# Side-chain mutations in a nanobody designed against a DUF779 protein

The target was a DUF779 domain-containing protein from Bacillales: MVKRVEVTPEALQMIRFLKEKHGPIMFHQSGGCCEGSAPMCYKQGDFQVGSVDLLLETIDEDVPFYMHEALYRYNKHTQIIVDLIDGFGSGFSLESLEGKSFLSRSRMFTDEEYAEIKKSL

The starting nanobody, numbered sequentially along its chain, was: EVQLVESGGGLVQPGGSLRLSCAASGFTFSINAMAWYRQAPGKGRELVAGIMPTGTTMYADSVKGRFTISRDNAKNTLYLQMNSLRPEDTAVYYCAADLIDYSAGYRLETYWGQGTLVTVSS

Predicted complex (target, then binder):
């Protein structure tokens, strides 16, 4: 079954490391230009999830990925792929403590994939 | 307009202490995450410490136990207490704020100050 959010092996390794170091974590991605276009990684409870934040996927069974509805409206036909790169992070995201930065990549769902995935949202 | 103004940098001997301040204006200070970053000459910028509106603090391993981040919401001021300073702490220290603009749609942006130089040298 296709997922709305996938992760690269490098991102998954960092996600598991951050869970071990900090306990339960979450992602949030909002609209906006520069800093707002990358997913932010927080400890659960440190970011106040509101009614405008849609739960797109749960990564690695227990890491929720939220997206602001305004951004989702323009991205509902795309799969989000969380990647990891070297460099300083954007704002206060947990991977920045490790000298890394999470990055969202995307691809269009095929027609078959989208027909299946739209049943879940 | 958003402004972040750092102060308190200077020259200090190894083992010494400094307290950095960051005066913030132009946004609602109490509801935003704040952080200190540093950049040594010829190196990339790194996160030193962060503090969430909830009070949760986070530190880079290299400064844990020596540095303390705090905030005073009544004065719109972020602090970094730096103790047991080492030559490798020499850097320009930057105040940063993660802003949320609820009125223009939900956005998260990072704003930076101009920086304050800390030199740890005998």
């Amino acid at each position: 079954m296709v997922k709305r959010v996938e992760v690269t092996p490098e991102a998954l390794q960092m996600i598991r490391f951050l869970k071990e170091k900090h306990g339960p974590i979450m992602f949030h991605q909002s609209g906006g230009c520069c800093e707002g276009s990358a997913p932010m990684c927080y400890k659960q409870g440190d970011f106040q999830v509101g009614s405008v934040d849609l739960l797109l996927e749960t990564i690695d069974e227990d890491v929720p990925f939220y997206m602001h509805e305004a951004l989702y409206r323009y991205n509902k036909h795309t799969q989000i792929i969380v990647d990891l790169i070297d460099g300083f992070g954007s704002g206060f995201s947990l991977e920045s403590l490790e000298g890394k930065s999470f990055l969202s990549r995307s691809r269009m769902f095929t027609d078959e994939e989208y027909a299946e995935i739209k049943k879940s949202l | 307009e958003v402004q972040l103004v750092e102060s308190g940098g200077g020259l200090v001997q190894p083992g010494g202490s400094l307290r950095l301040s960051c005066a913030a204006s132009g946004f609602t200070f109490s509801i935003n995450a704040m952080a200190w970053y540093r950049q040594a000459p010829g190196k990339g910028r790194e996160l030193v410490a962060g503090i969430m509106p909830t009070g949760t603090t986070m530190y880079a391993d290299s400064v844990k136990g020596r540095f303390t981040i705090s905030r005073d919401n009544a004065k719109n001021t972020l602090y970094l207490q730096m103790n047991s300073l080492r030559p490798e702490d020499t850097a320009v220290y930057y105040c940063a704020a993660d802003l949320i603009d609820y009125s223009a749609g939900y956005r998260l942006e990072t704003y930076w100050g101009q920086g304050t130089l800390v030199t740890v040298s005998s």

Every structure and every effect on binding was computed rather than measured, with each call resting on how a predicted interface was rated.

Step 1. The mutation L to T at position 99 changed a CDR3 residue that had no consistent contact with the target. Judged against the reference (the best design so far, here the starting nanobody), its predicted effect was a reduction in binding. The variant could not be placed reliably on the target. Leucine may have supported the loop's shape in a way that the smaller, more polar threonine could not.

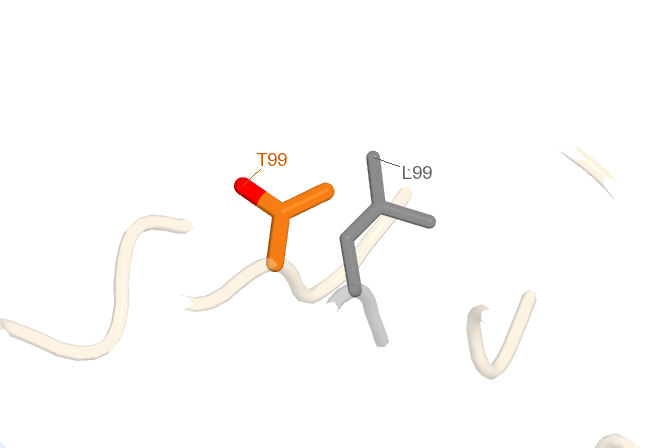
L to T at position 99, with the old side chain gray and the new one orange; target residues, blue in other close-ups, were too distant to draw. In every panel, a dashed line is a polar contact in that particular model; the text follows the consensus of the predictions, so the two can differ.

Step 2. The mutation R to Q at position 107 replaced a CDR3 arginine that grazed target S30 and G31. Grafting it onto the reference loosened the predicted grip, and no dependable binding arrangement emerged. Glutamine is polar but shorter and uncharged, so arginine's reach or charge may have mattered more than its light contacts suggested.

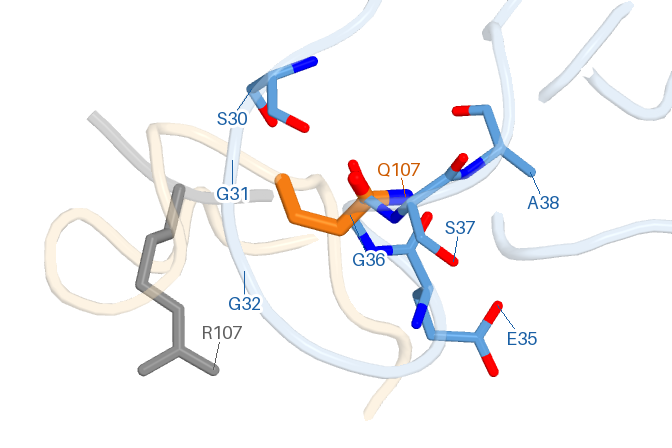
R to Q at position 107, overlaid on the earlier design's pose, near target S30, G31 and E35.

Step 3. The mutation Y to K at position 59 altered a CDR2 residue that only brushed target L97. In terms of predicted binding, it made the nanobody inferior to the reference. The modelled complex became uncertain. So faint a contact hardly explained this, though the aromatic ring may have helped brace the nanobody's own fold.

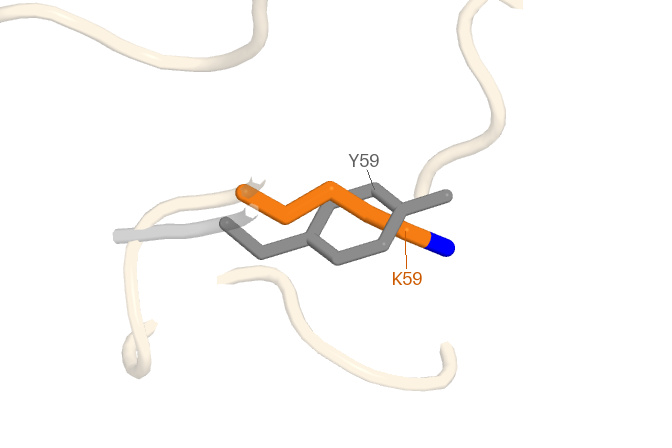
Y to K at position 59, with no target residue near enough to draw.

Step 4. The mutation T to K at position 110 replaced a CDR3 threonine that hydrogen-bonded to the backbone of target G91. With lysine in place, the nanobody was predicted to underperform the reference. Its position on the target was left in doubt. A long, charged side chain probably could not substitute for a short, hydroxyl-bearing one so close to the target backbone.

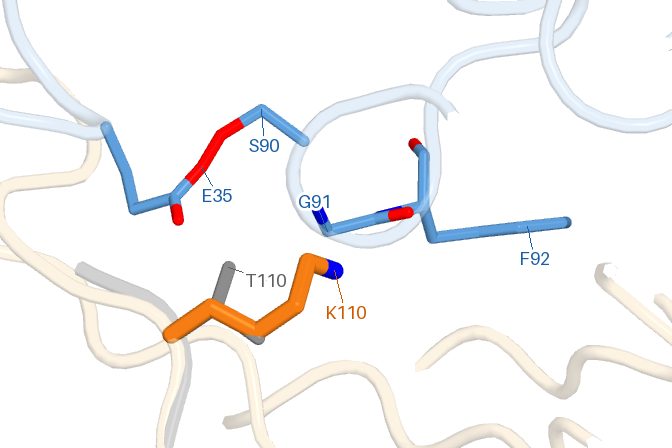
T to K at position 110, overlaid on the earlier design's pose, near target E35, S90, G91 and F92.

Step 5. The mutation R to S at position 107 shortened the CDR3 residue that lightly touched target S30 and G31. Introducing it brought a decline in predicted binding, so the starting nanobody remained the reference. As with glutamine, no trustworthy complex emerged, which suggested that polarity alone was insufficient here.

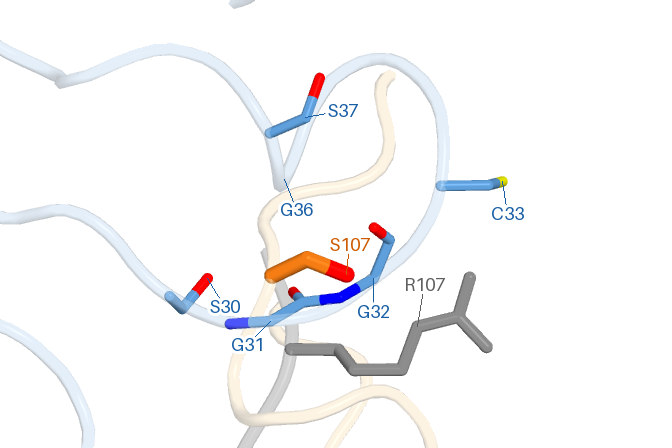
R to S at position 107, overlaid on the earlier design's pose, near target S30, G31 and G36.

Step 6. The mutation T to S at position 56 trimmed a CDR2 residue that lay against target K43 and D46 and hydrogen-bonded to D46. Predicted binding went up by a large margin, and this variant became the reference. Serine kept the hydrogen bond but gave up the packing, while nanobody D98 lost its hydrogen bond to the backbone of target F92. These contacts did not explain the gain, although removing threonine's methyl group may have eased crowding around target D46.

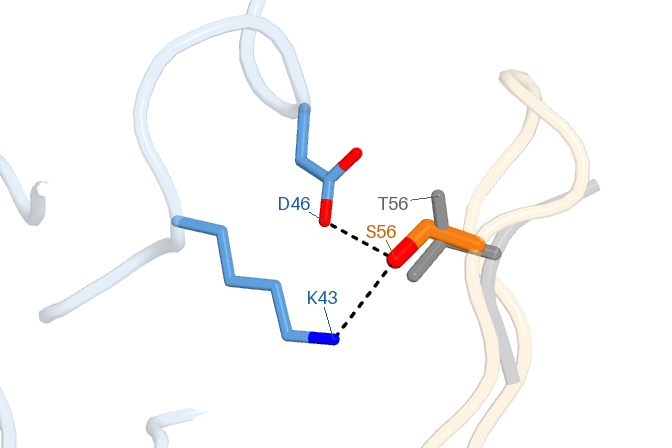
T to S at position 56, beside target K43 and D46.

Step 7. The mutation G to Q at position 50 added a side chain at a CDR2 site with no persistent target contact. Its computed effect, judged against the reference, was a reduction in binding. The glutamine rested against target F92 and hydrogen-bonded to its backbone, so extra contacts did not guarantee a better result. Fitting a sizeable polar group beside that hydrophobic ring may have cost more than it returned.

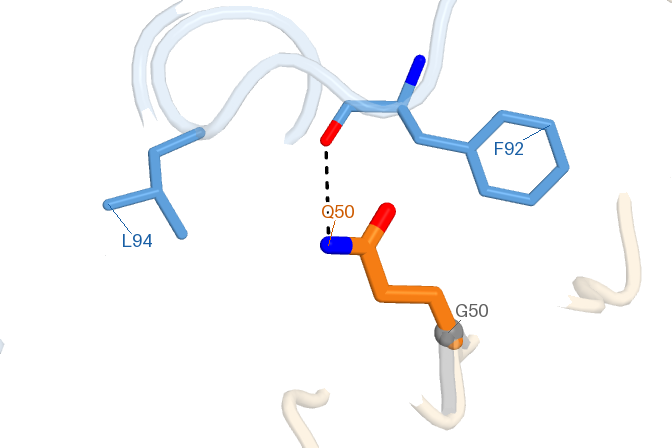
G to Q at position 50, beside target F92 and L94.

Step 8. The mutation T to R at position 57 changed a CDR2 residue whose backbone hydrogen-bonded to target K43. Grafting it onto the reference left the predicted grip about the same, and it was not kept. Arginine only skimmed target K43, while nanobody D98 regained its bond to the backbone of target F92. The loss and the gain may have offset each other.

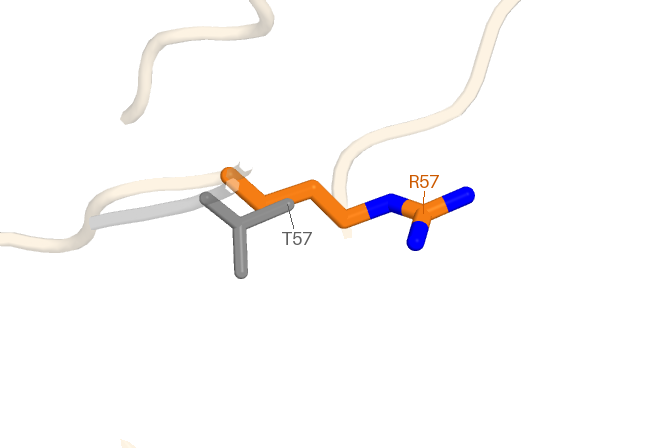
T to R at position 57, with no target residue near enough to draw.

Step 9. The mutation E to Y at position 109 replaced a CDR3 glutamate that lacked any stable target contact. In terms of expected binding, the variant was roughly on par with the reference and was not carried forward. Tyrosine found no lasting partner either, but the loop's other contacts shifted. Nanobody D98 bonded to the backbone of target F92, and nanobody L108 met target M40. Meanwhile nanobody I100, A104 and Y106 lost their respective interactions with target F47, H68 and G31. These changes plausibly balanced out.

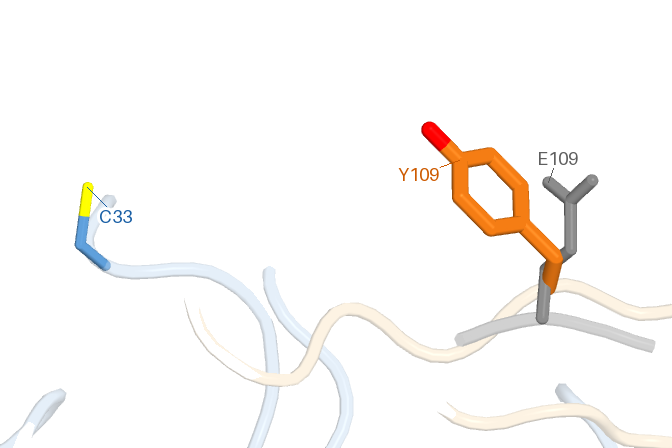
E to Y at position 109, near target C33.

Step 10. The mutation E to G at position 109 removed that same unengaged side chain altogether. With glycine in place, the nanobody outperformed the reference in the predictions and replaced it. The glycine made only glancing contact with target E35 and G36. Removing a negative charge near target E35 may have helped, but tyrosine had done that too without a net benefit. Glycine's small size or backbone freedom was therefore the likelier explanation.

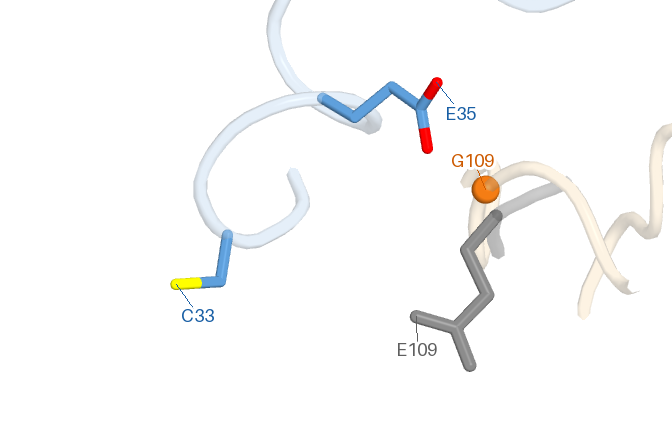
E to G at position 109, near target C33 and E35.

Step 11. The mutation A to V at position 35 enlarged a CDR1 residue that sat against target F92. Introducing it produced a decline in modelled binding. Valine still touched target F92, but the backbone of nanobody G105 lost a hydrogen bond to target H68. As in step 7, there appeared to be little spare room beside the target's phenylalanine.

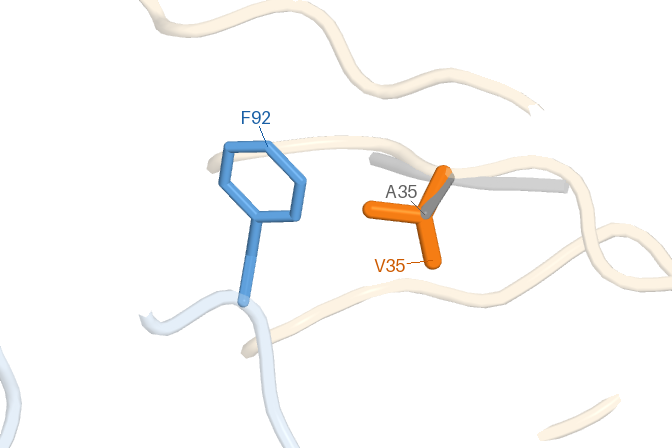
A to V at position 35, beside target F92.

Step 12. The mutation M to Y at position 58 replaced a CDR2 methionine that, in the current reference, leaned on target L97. Predicted binding went up, and the variant became the reference. Tyrosine contacted target H22, K43, F92 and L94 and hydrogen-bonded to target D46, while nanobody L47 gained contact with target F92. This partly hydrophobic, partly charged patch seemed to suit a broad ring tipped with a hydroxyl.

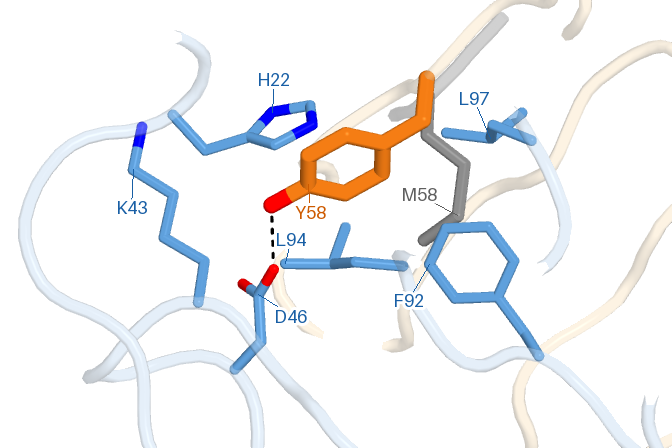
M to Y at position 58, among target H22, K43, D46, F92, L94 and L97.

Step 13. The mutation Y to L at position 58 removed the ring that touched target H22, K43, F92 and L94 and the hydroxyl that bonded to target D46. Its predicted effect against the reference was weaker binding, so tyrosine stayed. Leucine reached only target K43 and L94, and target F92 gained contact with nanobody A33 but lost it with L47. Both methionine and leucine had now fallen short of tyrosine, suggesting that hydrophobicity alone was not enough, though neither comparison separated the ring's contribution from the hydroxyl's.

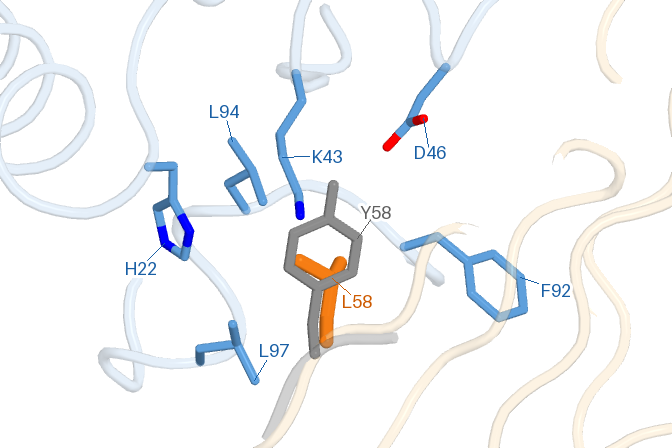
Y to L at position 58, among target H22, K43, D46, F92, L94 and L97.

Step 14. The mutation I to W at position 100 enlarged a CDR3 residue that just reached target F47. Grafting it onto the reference improved the predicted grip, and it was carried forward. Tryptophan lay against target H28, S30 and F47, and nanobody R107 gained a salt bridge with target E35. The wide indole ring probably covered surface that isoleucine could not, and may have helped settle the rest of the loop.

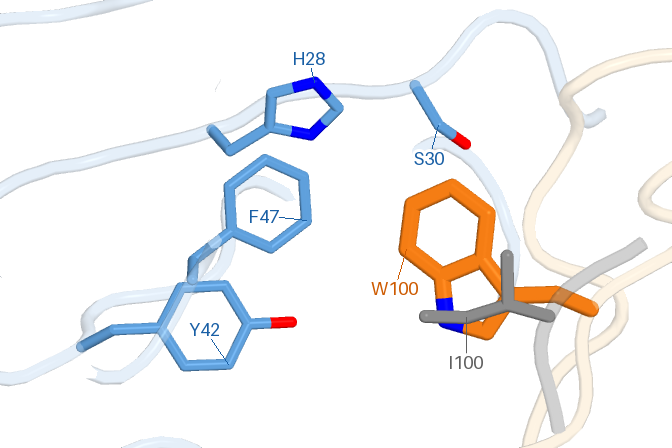
I to W at position 100, among target H28, S30, Y42 and F47.

Step 15. The mutation R to S at position 107 now replaced a heavily engaged CDR3 arginine. It formed a salt bridge with target E35, hydrogen-bonded to that residue's backbone and to target S90, and rested on target G36 and M40, while its own backbone bonded to target S30. In terms of predicted binding, serine made the nanobody inferior to the reference. Only a faint touch on target S30 remained at this position. Nanobody T110 also lost its hydrogen bonds to target E35, although nanobody D98 regained its bond to the backbone of target F92. Arginine's length and charge likely anchored this stretch of the loop, consistent with steps 2 and 5.

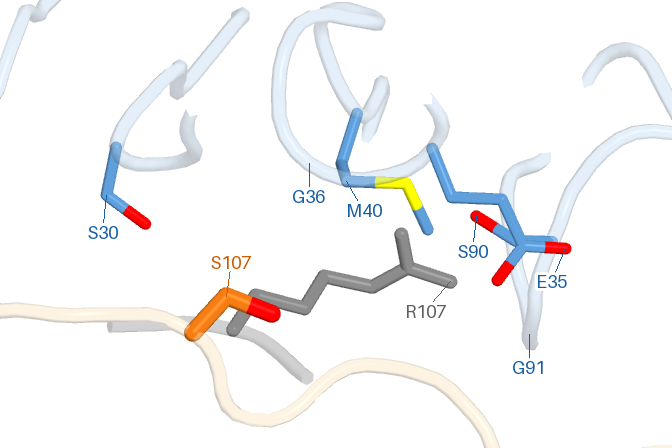
R to S at position 107, among target S30, E35, G36, M40, S90 and G91.

The best design overall came from step 14 and was predicted to bind far better than the start. It combined T to S at position 56, M to Y at position 58, I to W at position 100 and E to G at position 109.

Its sequence was: EVQLVESGGGLVQPGGSLRLSCAASGFTFSINAMAWYRQAPGKGRELVAGIMPTGSTYYADSVKGRFTISRDNAKNTLYLQMNSLRPEDTAVYYCAADLWDYSAGYRLGTYWGQGTLVTVSS

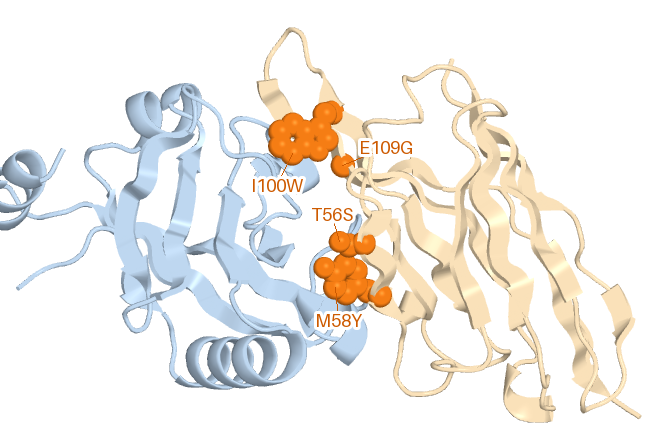
The whole final complex, with the target pale blue, the nanobody pale orange and the side chains that differed from the start as orange spheres.

Against this target, the predictions favored a binder that engaged three areas. Around target D46, they favored hydroxyl groups, supplied by nanobody T54, a small S56 and an aromatic Y58. Along the target stretch from F88 to L97, nanobody Y37, R45, L47, M52 and W112 provided mostly hydrophobic packing, while Y37 and a short, polar T110 bonded to the backbone of target G91. On the surface facing CDR3, they favored a large aromatic at position 100 against target H28 and F47, arginine at 107 reaching target E35, and glycine at 109. They disfavored extra bulk at nanobody positions 35 and 50 beside target F92, shorter neutral residues at 107, and lysine at 110. They also favored keeping nanobody Y59 and L99, even though those residues had little or no contact with the target.